# Nanobody mutations at an acidic site on the nucleoid-associated protein EYO12_01235

The site on EYO12_01235, a nucleoid-associated protein from Candidatus Saccharibacteria, is crowded with carboxylates, interspersed with small nonpolar side chains along a strand and neighboring helices. A binder must cover this surface while compensating for the water it displaces from charged groups. All structures and outcomes here come from structure prediction, and no binding was measured.

Target: MSKFDQAKMVMQMRKVQKQLAKTVVEVEAGEGAVKIQMTGEQKVKNVEIDPEKVDIENIGELEDWLKDAFRDAIKNSQAEAAEKMKPFLGGGGLGNLGL

Starting nanobody (the binder): QVQLVESGGGLVQPGGSLRLSCAASGSDFRYRPRGWYRQAPGKQRELVAHIFNKSNLEYADSVKGRFTISRDNAKNTVYLQMNSLKPEDTAVYYCNEGPRYRYRVGGKWTPATDSWGQGTQVTVSS

The predicted pose of the binder on its target:
Amino acid sequence: MSKFDQAKMVMQMRKVQKQLAKTVVEVEAGEGAVKIQMTGEQKVKNVEIDPEKVDIENIGELEDWLKDAFRDAIKNSQAEAAEKMKPFLGGGGLGNLGL
Amino acid sequence: QVQLVESGGGLVQPGGSLRLSCAASGSDFRYRPRGWYRQAPGKQRELVAHIFNKSNLEYADSVKGRFTISRDNAKNTVYLQMNSLKPEDTAVYYCNEGPRYRYRVGGKWTPATDSWGQGTQVTVSS
Repeated sequence: MSKFDQAKMVMQMRKVQKQLAKTVVEVEAGEGAVKIQMTGEQKVKNVEIDPEKVDIENIGELEDWLKDAFRDAIKNSQAEAAEKMKPFLGGGGLGNLGL
Repeated sequence: QVQLVESGGGLVQPGGSLRLSCAASGSDFRYRPRGWYRQAPGKQRELVAHIFNKSNLEYADSVKGRFTISRDNAKNTVYLQMNSLKPEDTAVYYCNEGPRYRYRVGGKWTPATDSWGQGTQVTVSS
């Protein structure tokens, strides 16, 4: 791989990183009780809770939902990043980025 | 795969009561909304009642005050208590389980993936 080809790849990867920073992954759980917004770089932008949809006598339920919603937001953000990085992965596939 | 099994349907006189049950298996039931829909012959399927938790539930206007939805997560079962039944309540009643989460990337929502039971017939006949 030439130095020109390496520089071109780095520039294209920076472009993808900027696109990921602008990408918003939104997760909605509990039939609208919880909304989380996260970027493609896994930066949390917003958390909204609708108090009319929460059973305040069972806050543990809300805590469980927040935990699971954040896990899903991270997973989907990682999937978005993996999809956008796909053109830069040769025959080794997406696994080479995470190994 | 989730499996939803309805029971409790039947023939009843106007003013009578029935209790429908919907047992579910193969799913994490604590985090999924449940509902009852109905479809009369020649009509579209319509929402009857929907429950997520005690603070997050909804009824169709036509059944408010007469029907009560509840869920028992330990038994993986949702119930519909139907009181003051009318002939217009005659339909096949379907149990529904909605998605655990919805997510959106770039303004594009993921498709909803509901699960449905086979239905139970409720007939209210004078």

Numbering is sequential along each chain rather than by an antibody scheme. Each design mutates the running best, initially the starting nanobody, and is compared with it.

## Design 1: R102G + R104F

This CDR3 pair is computed to be unfavorable. Binder Arg102 and Arg104 form backbone hydrogen bonds and salt bridges with target Glu28 and Glu26, respectively. The mutant has no reliable pose; lost charge and glycine's flexibility may both contribute.

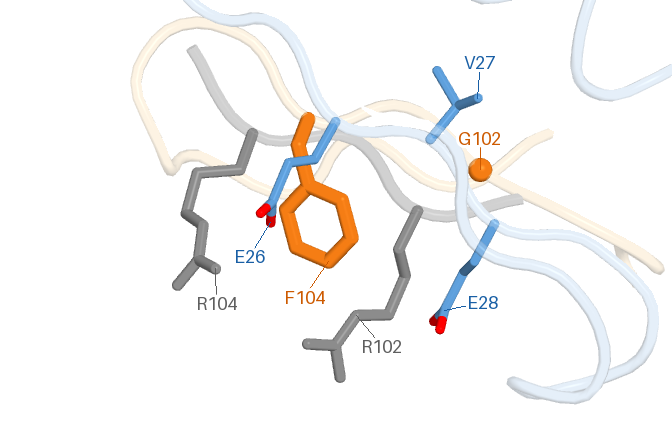
R102G + R104F beside target Glu26, Val27 and Glu28, with old side chains gray, new ones orange and target residues blue. Only one of the repeated predictions is pictured each time, with dashes for its possible hydrogen bonds; the text follows the consensus of the predictions, so the two can differ.

## Design 2: F52D

F52D is expected to hurt. In CDR2, binder Phe52 rests against target Gly30, Glu31 and Trp65. The mutant's placement is uncertain, but aspartate would plausibly sacrifice nonpolar contact and repel Glu31.

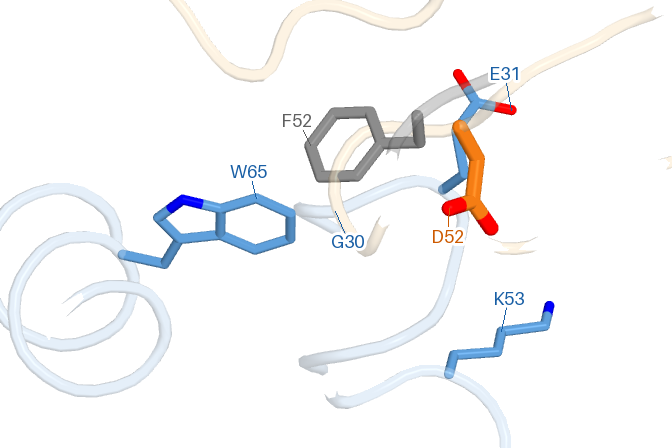
F52D, overlaid on the earlier pose, with target Gly30, Glu31 and Trp65.

## Design 3: H50I + F52L + S55N + Y103Q

These mutations are predicted to be damaging. They replace three binder rings: His50 against target Glu31, Phe52 against Trp65, and Tyr103 against Val27 and Asn76. Binder Ser55 only grazes the target. No dependable pose emerges, and no single mutation can be blamed.

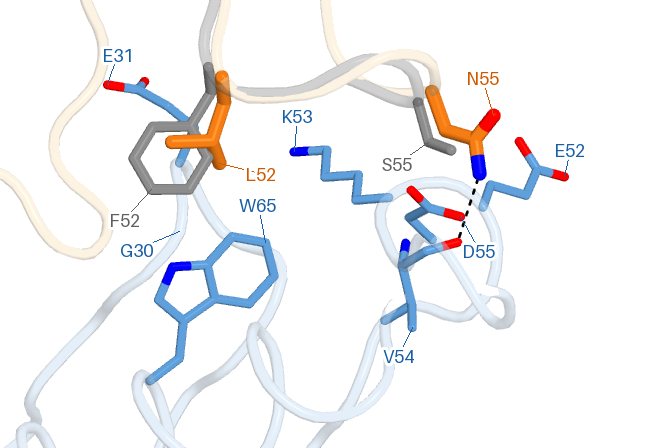
F52L and S55N with target Gly30, Glu31, Lys53, Asp55 and Trp65.

## Design 4: N53T + R104K

The pair is computed to be unfavorable. Binder Asn53 hydrogen bonds to target Glu61, which the shorter threonine might not reach, while lysine retains the charge that Arg104 offers target Glu26. With the pose unresolved, their effects remain unclear.

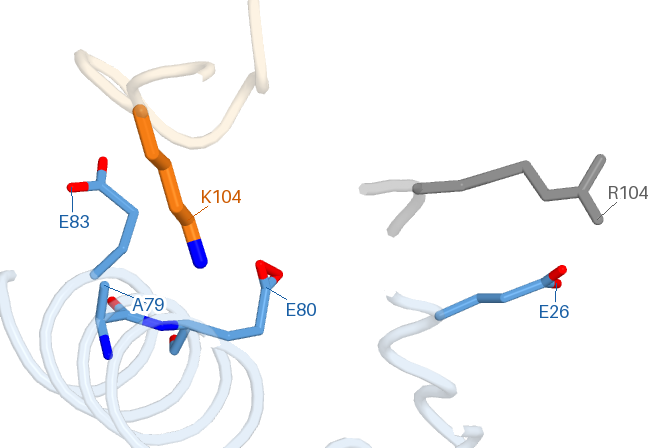
R104K, overlaid on the earlier pose, with target Glu26, Glu80 and Glu83.

## Design 5: G106N

G106N is predicted to be advantageous and becomes the running best. Binder Gly106 scarcely reaches target Val24. Asparagine hydrogen bonds to the Val24 backbone through both its main chain and its side chain, and lies against target Thr23. Binder Trp109 also meets target Glu28. The benefit probably comes from extending CDR3's pairing along the target strand.

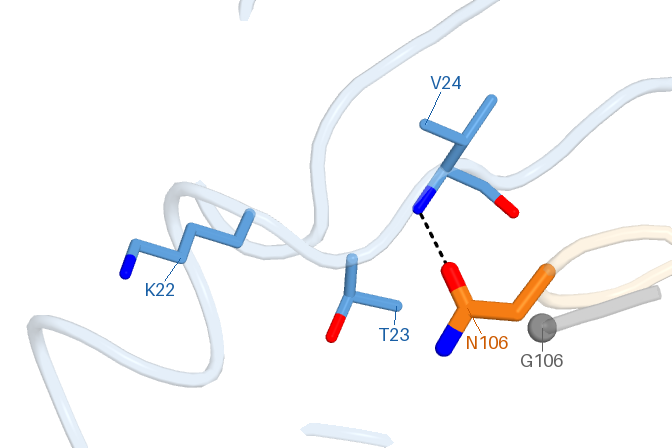
G106N with target Lys22, Thr23 and Val24.

## Design 6: Y31G + Y103R

Together these are expected to hurt. In CDR1, binder Tyr31 covers target Glu61, Asp64 and Trp65 and hydrogen bonds to Asp64; glycine only brushes Trp65. Binder Arg103 trades tyrosine's contact with target Val27 for a salt bridge to Asp72, retaining a hydrogen bond to Asn76. Binder Trp109 leaves target Glu28. The losses appear to outweigh the added bridge.

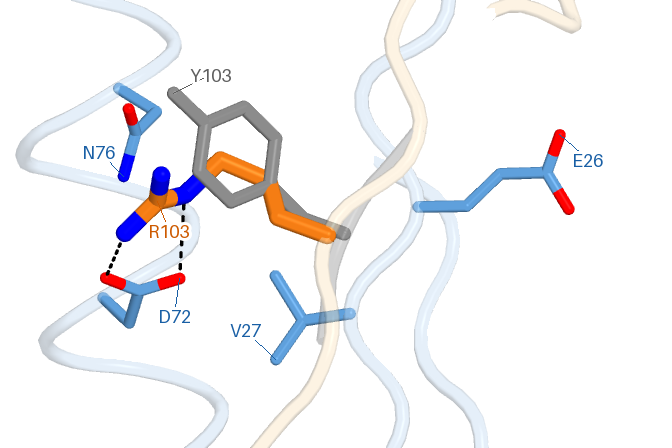
Y103R with target Val27, Asp72 and Asn76.

## Design 7: R104W

R104W is computed to be unfavorable. Tryptophan cannot reproduce binder Arg104's salt bridge to target Glu26, which may matter in this background. The prediction does not settle on a pose that would show what the indole offers instead.

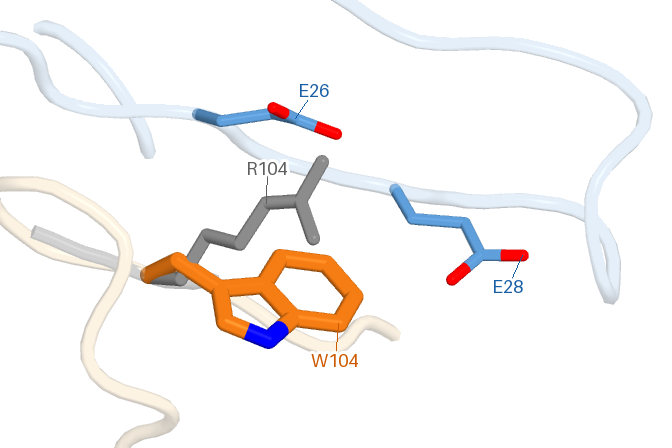
R104W with target Glu26 and Glu28.

## Design 8: Y101R

Y101R is predicted to be damaging. Binder Tyr101 lies on target Val27, Ala29 and Asp72. Arginine keeps these contacts and adds salt bridges to target Asp68 and Asp72, so the contacts alone do not explain the result. Burying a charge beside valine and alanine may cost more than the bridges return.

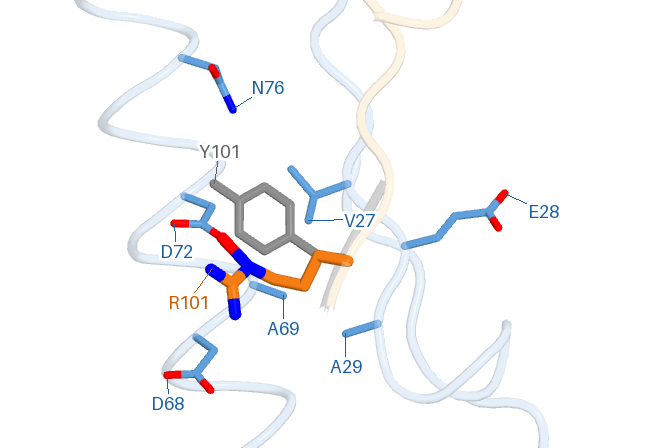
Y101R with target Val27, Ala29, Asp68 and Asp72.

## Design 9: F52M + R102K + Y103H + R104M

This combination is expected to hurt severely. It alters the binder's contact with target Trp65 and three consecutive CDR3 residues facing target Glu26, Val27 and Glu28. No credible pose remains to show which change matters most.

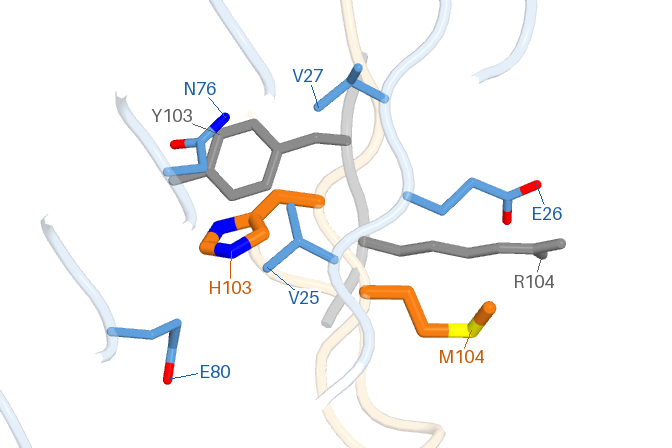
Y103H and R104M with target Glu26, Val27 and Asn76.

## Design 10: F52L + S55R + R100K + R104W

The set is computed to be favorable and is carried forward. Binder Leu52 retains target Gly30 and Trp65 but releases Glu31. Binder Arg55 reaches target Asp55, and Lys100 bridges to target Asp72 where arginine bridged to Asp68. Binder Trp104 loses the salt bridge to target Glu26, keeps the backbone hydrogen bond and spreads across Glu26 and Glu28.

Elsewhere, binder Phe29 gains target Asp64, Trp65 and Asp68, while binder Tyr31, Lys54 and Trp109 each lose an interaction. Because R104W alone is unfavorable, its effect appears to depend on context, and the gain belongs to the set.

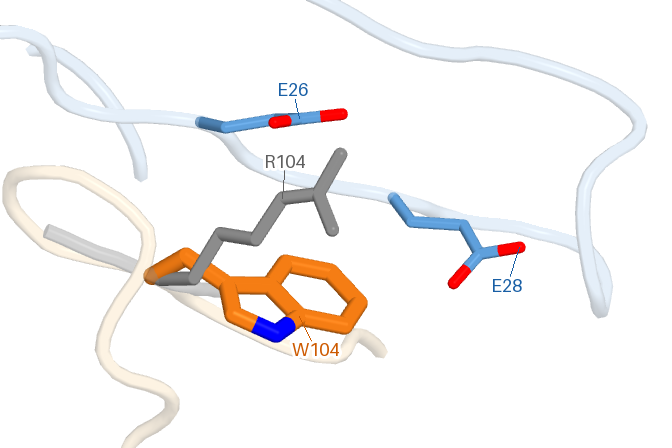
R104W with target Glu26 and Glu28.

## Design 11: Y31I

Y31I is expected to hurt. Unlike tyrosine, binder Ile31 misses target Glu61, although it gains Asp68 and a backbone hydrogen bond to Trp65. Binder Phe29 loses its contacts with the same helix, suggesting that the branched side chain rearranges CDR1 at a net cost.

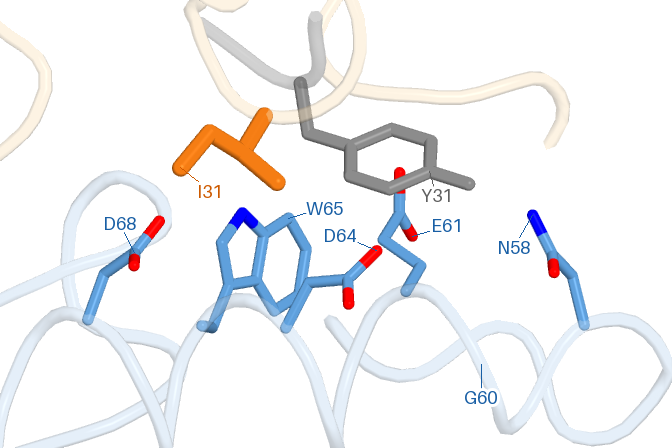
Y31I with target Glu61, Asp64, Trp65 and Asp68.

## Design 12: L52G + N53I

This pair is predicted to be highly damaging, and its pose is indeterminate. Glycine removes the binder side chain covering target Gly30 and Trp65. Isoleucine lacks the amide with which binder Asn53 can bond to target Glu61 and the Lys53 backbone. CDR2 probably loses nonpolar and polar anchors together.

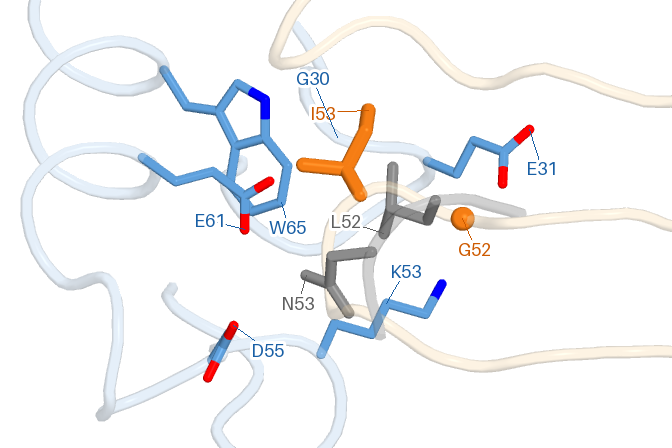
L52G + N53I, overlaid on the earlier pose, with target Gly30, Lys53, Glu61 and Trp65.

## Design 13: N53M + R55L + Y101N + Y103D

These mutations are computed to be strongly unfavorable, with no trustworthy pose. The binder's CDR2 turns nonpolar opposite target Glu61 and Asp55, while CDR3 exchanges two rings on target Val27 for small polar groups, one acidic. Both loops plausibly become poorer chemical matches.

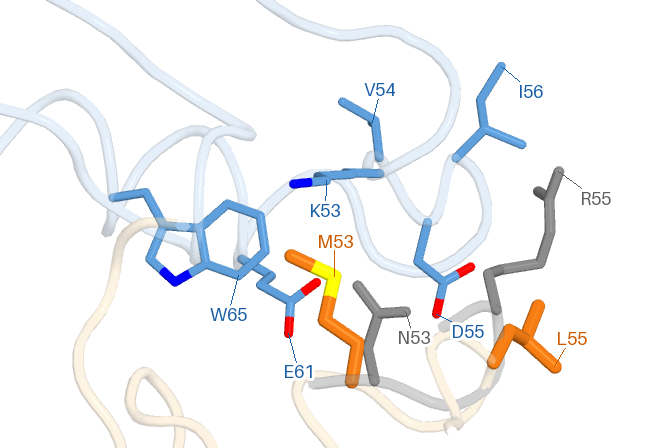
N53M and R55L, overlaid on the earlier pose, with target Lys53, Asp55 and Glu61.

## Design 14: N106Y

N106Y is predicted to be tolerated, with essentially no change, and is not retained. Binder Tyr106 keeps target Thr23 but exchanges asparagine's hydrogen bonds to Val24 for bonds to Glu80 and Lys84. Binder Arg102 regains its salt bridge to target Glu28 as neighboring contacts shift. The two arrangements seem comparable.

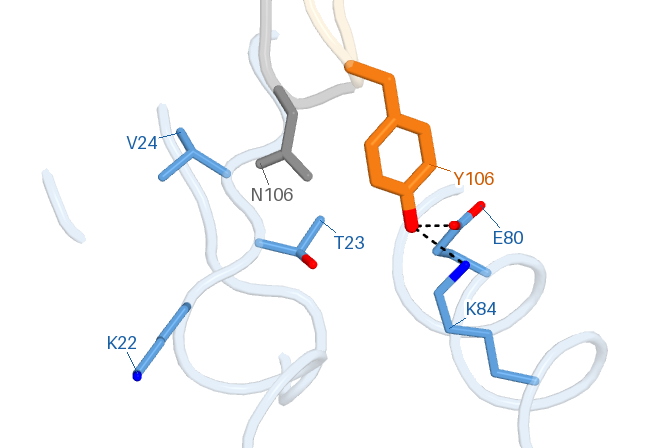
N106Y with target Thr23, Val24, Glu80 and Lys84.

## Design 15: Y101L + Y103R

The pair is expected to help and becomes the running best. Binder Leu101 retains tyrosine's contacts with target Val27 and Asp72 and adds Ala29 and Asp68. Binder Arg103 leaves target Val27 but forms a salt bridge to Asp72 and a hydrogen bond to Asn76. Binder Phe29 loses its helix contacts. The pair may divide the work well, with leucine covering the nonpolar patch and arginine meeting the acid, though neither is tested alone.

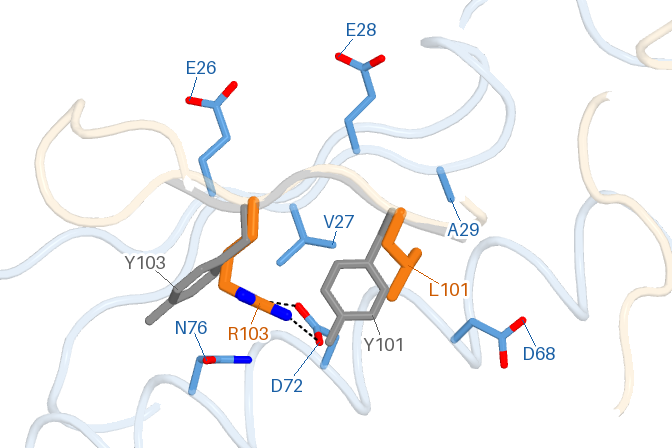
Y101L + Y103R with target Val27, Ala29, Asp68, Asp72 and Asn76.

## Design 16: P33A + R55Y + N56D + R103Y

A strongly unfavorable effect is computed for this set. Binder Tyr55 forfeits salt bridges to target Asp55 and Glu57, and Tyr103 forfeits the bridge to target Asp72. Binder Asp56 swaps a hydrogen bond to the target Lys53 backbone for a salt bridge with that residue. Binder Ala33 still touches target Glu31, but His50 loses its hydrogen bond there. Removing two positive charges and adding a negative one likely suits this acidic surface poorly.

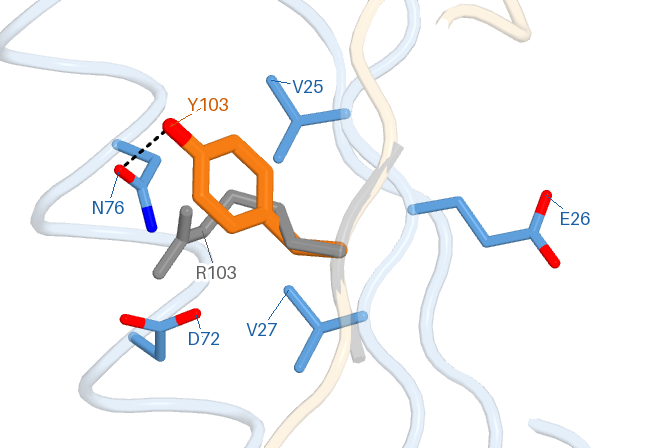
R103Y with target Val27, Asp72 and Asn76.

## Design 17: Y31G

Y31G is computed to be neutral and is not kept. Binder Gly31 gives up the ring's contacts with target Glu61, Asp64 and Trp65 but preserves a backbone hydrogen bond to Trp65. Binder Lys100 gains a backbone bond to target Gly30, perhaps compensating. The ring appears dispensable in this background.

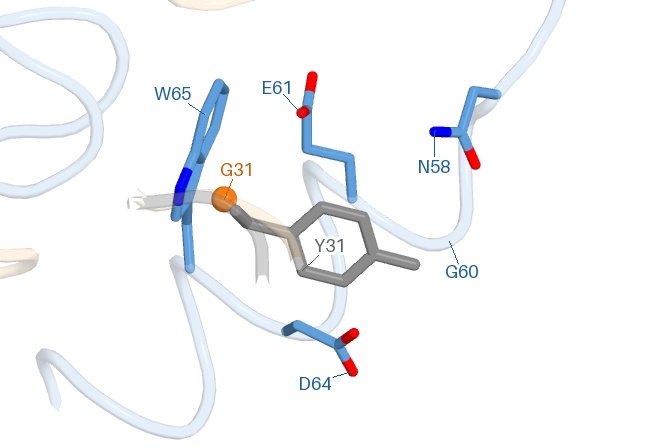
Y31G with target Glu61, Asp64 and Trp65.

## Design 18: P33H

P33H is predicted to be severely damaging. Binder His33 keeps proline's contact with target Glu31 and adds a hydrogen bond to it. Binder Asn56 loses its bond to the target Lys53 backbone, while Arg55 gains one to target Val54. These contacts do not explain so large an effect; proline may help shape the loop.

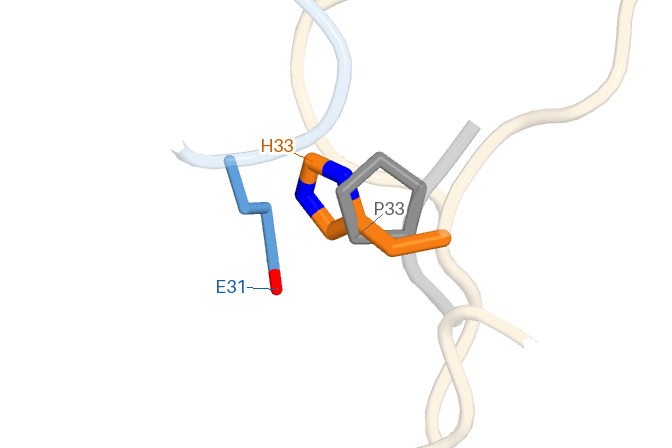
P33H with target Glu31.

## Final design

Design 15 is the best overall, carrying F52L + S55R + R100K + Y101L + Y103R + R104W + G106N. It is predicted to be far more favorable than the start, with moderate confidence in its interface.

Final sequence: QVQLVESGGGLVQPGGSLRLSCAASGSDFRYRPRGWYRQAPGKQRELVAHILNKRNLEYADSVKGRFTISRDNAKNTVYLQMNSLKPEDTAVYYCNEGPKLRRWVNGKWTPATDSWGQGTQVTVSS

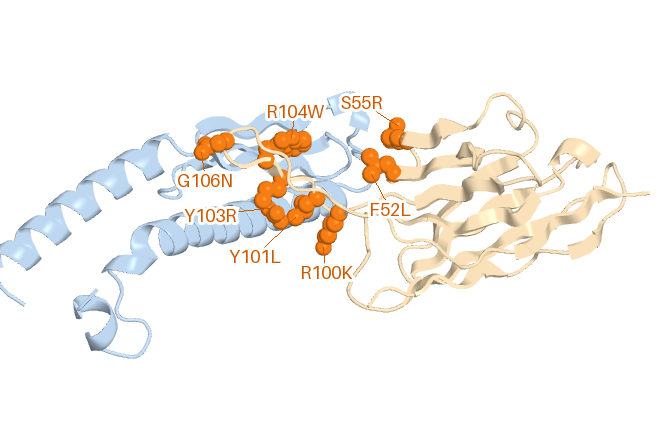
The final complex, with the target pale blue, the binder pale orange and side chains differing from the start as orange spheres.

## What the target asks of a binder

The predictions favor CDR3 backbone pairing from binder positions 102, 104 and 106 to target Glu28, Glu26 and Val24. Position 106 benefits from a hydrogen-bonding side chain, asparagine or tyrosine, while position 104 accepts arginine or tryptophan depending on context.

Nonpolar side chains are favored at binder position 101, over target Val27 and Ala29, and at position 52, against target Trp65. Positive charge fits at binder position 55, near target Asp55 and Glu57, and at 100 and 103, near target Asp68 and Asp72, although this evidence comes from combined mutations. Binder Asn53 and Pro33 are best retained, as every design replacing either is computed to be unfavorable.

The predictions argue against aspartate at binder position 52, arginine at 101, isoleucine at 31 and histidine at 33. Even on this acidic target, an extra salt bridge or hydrogen bond does not ensure a predicted gain.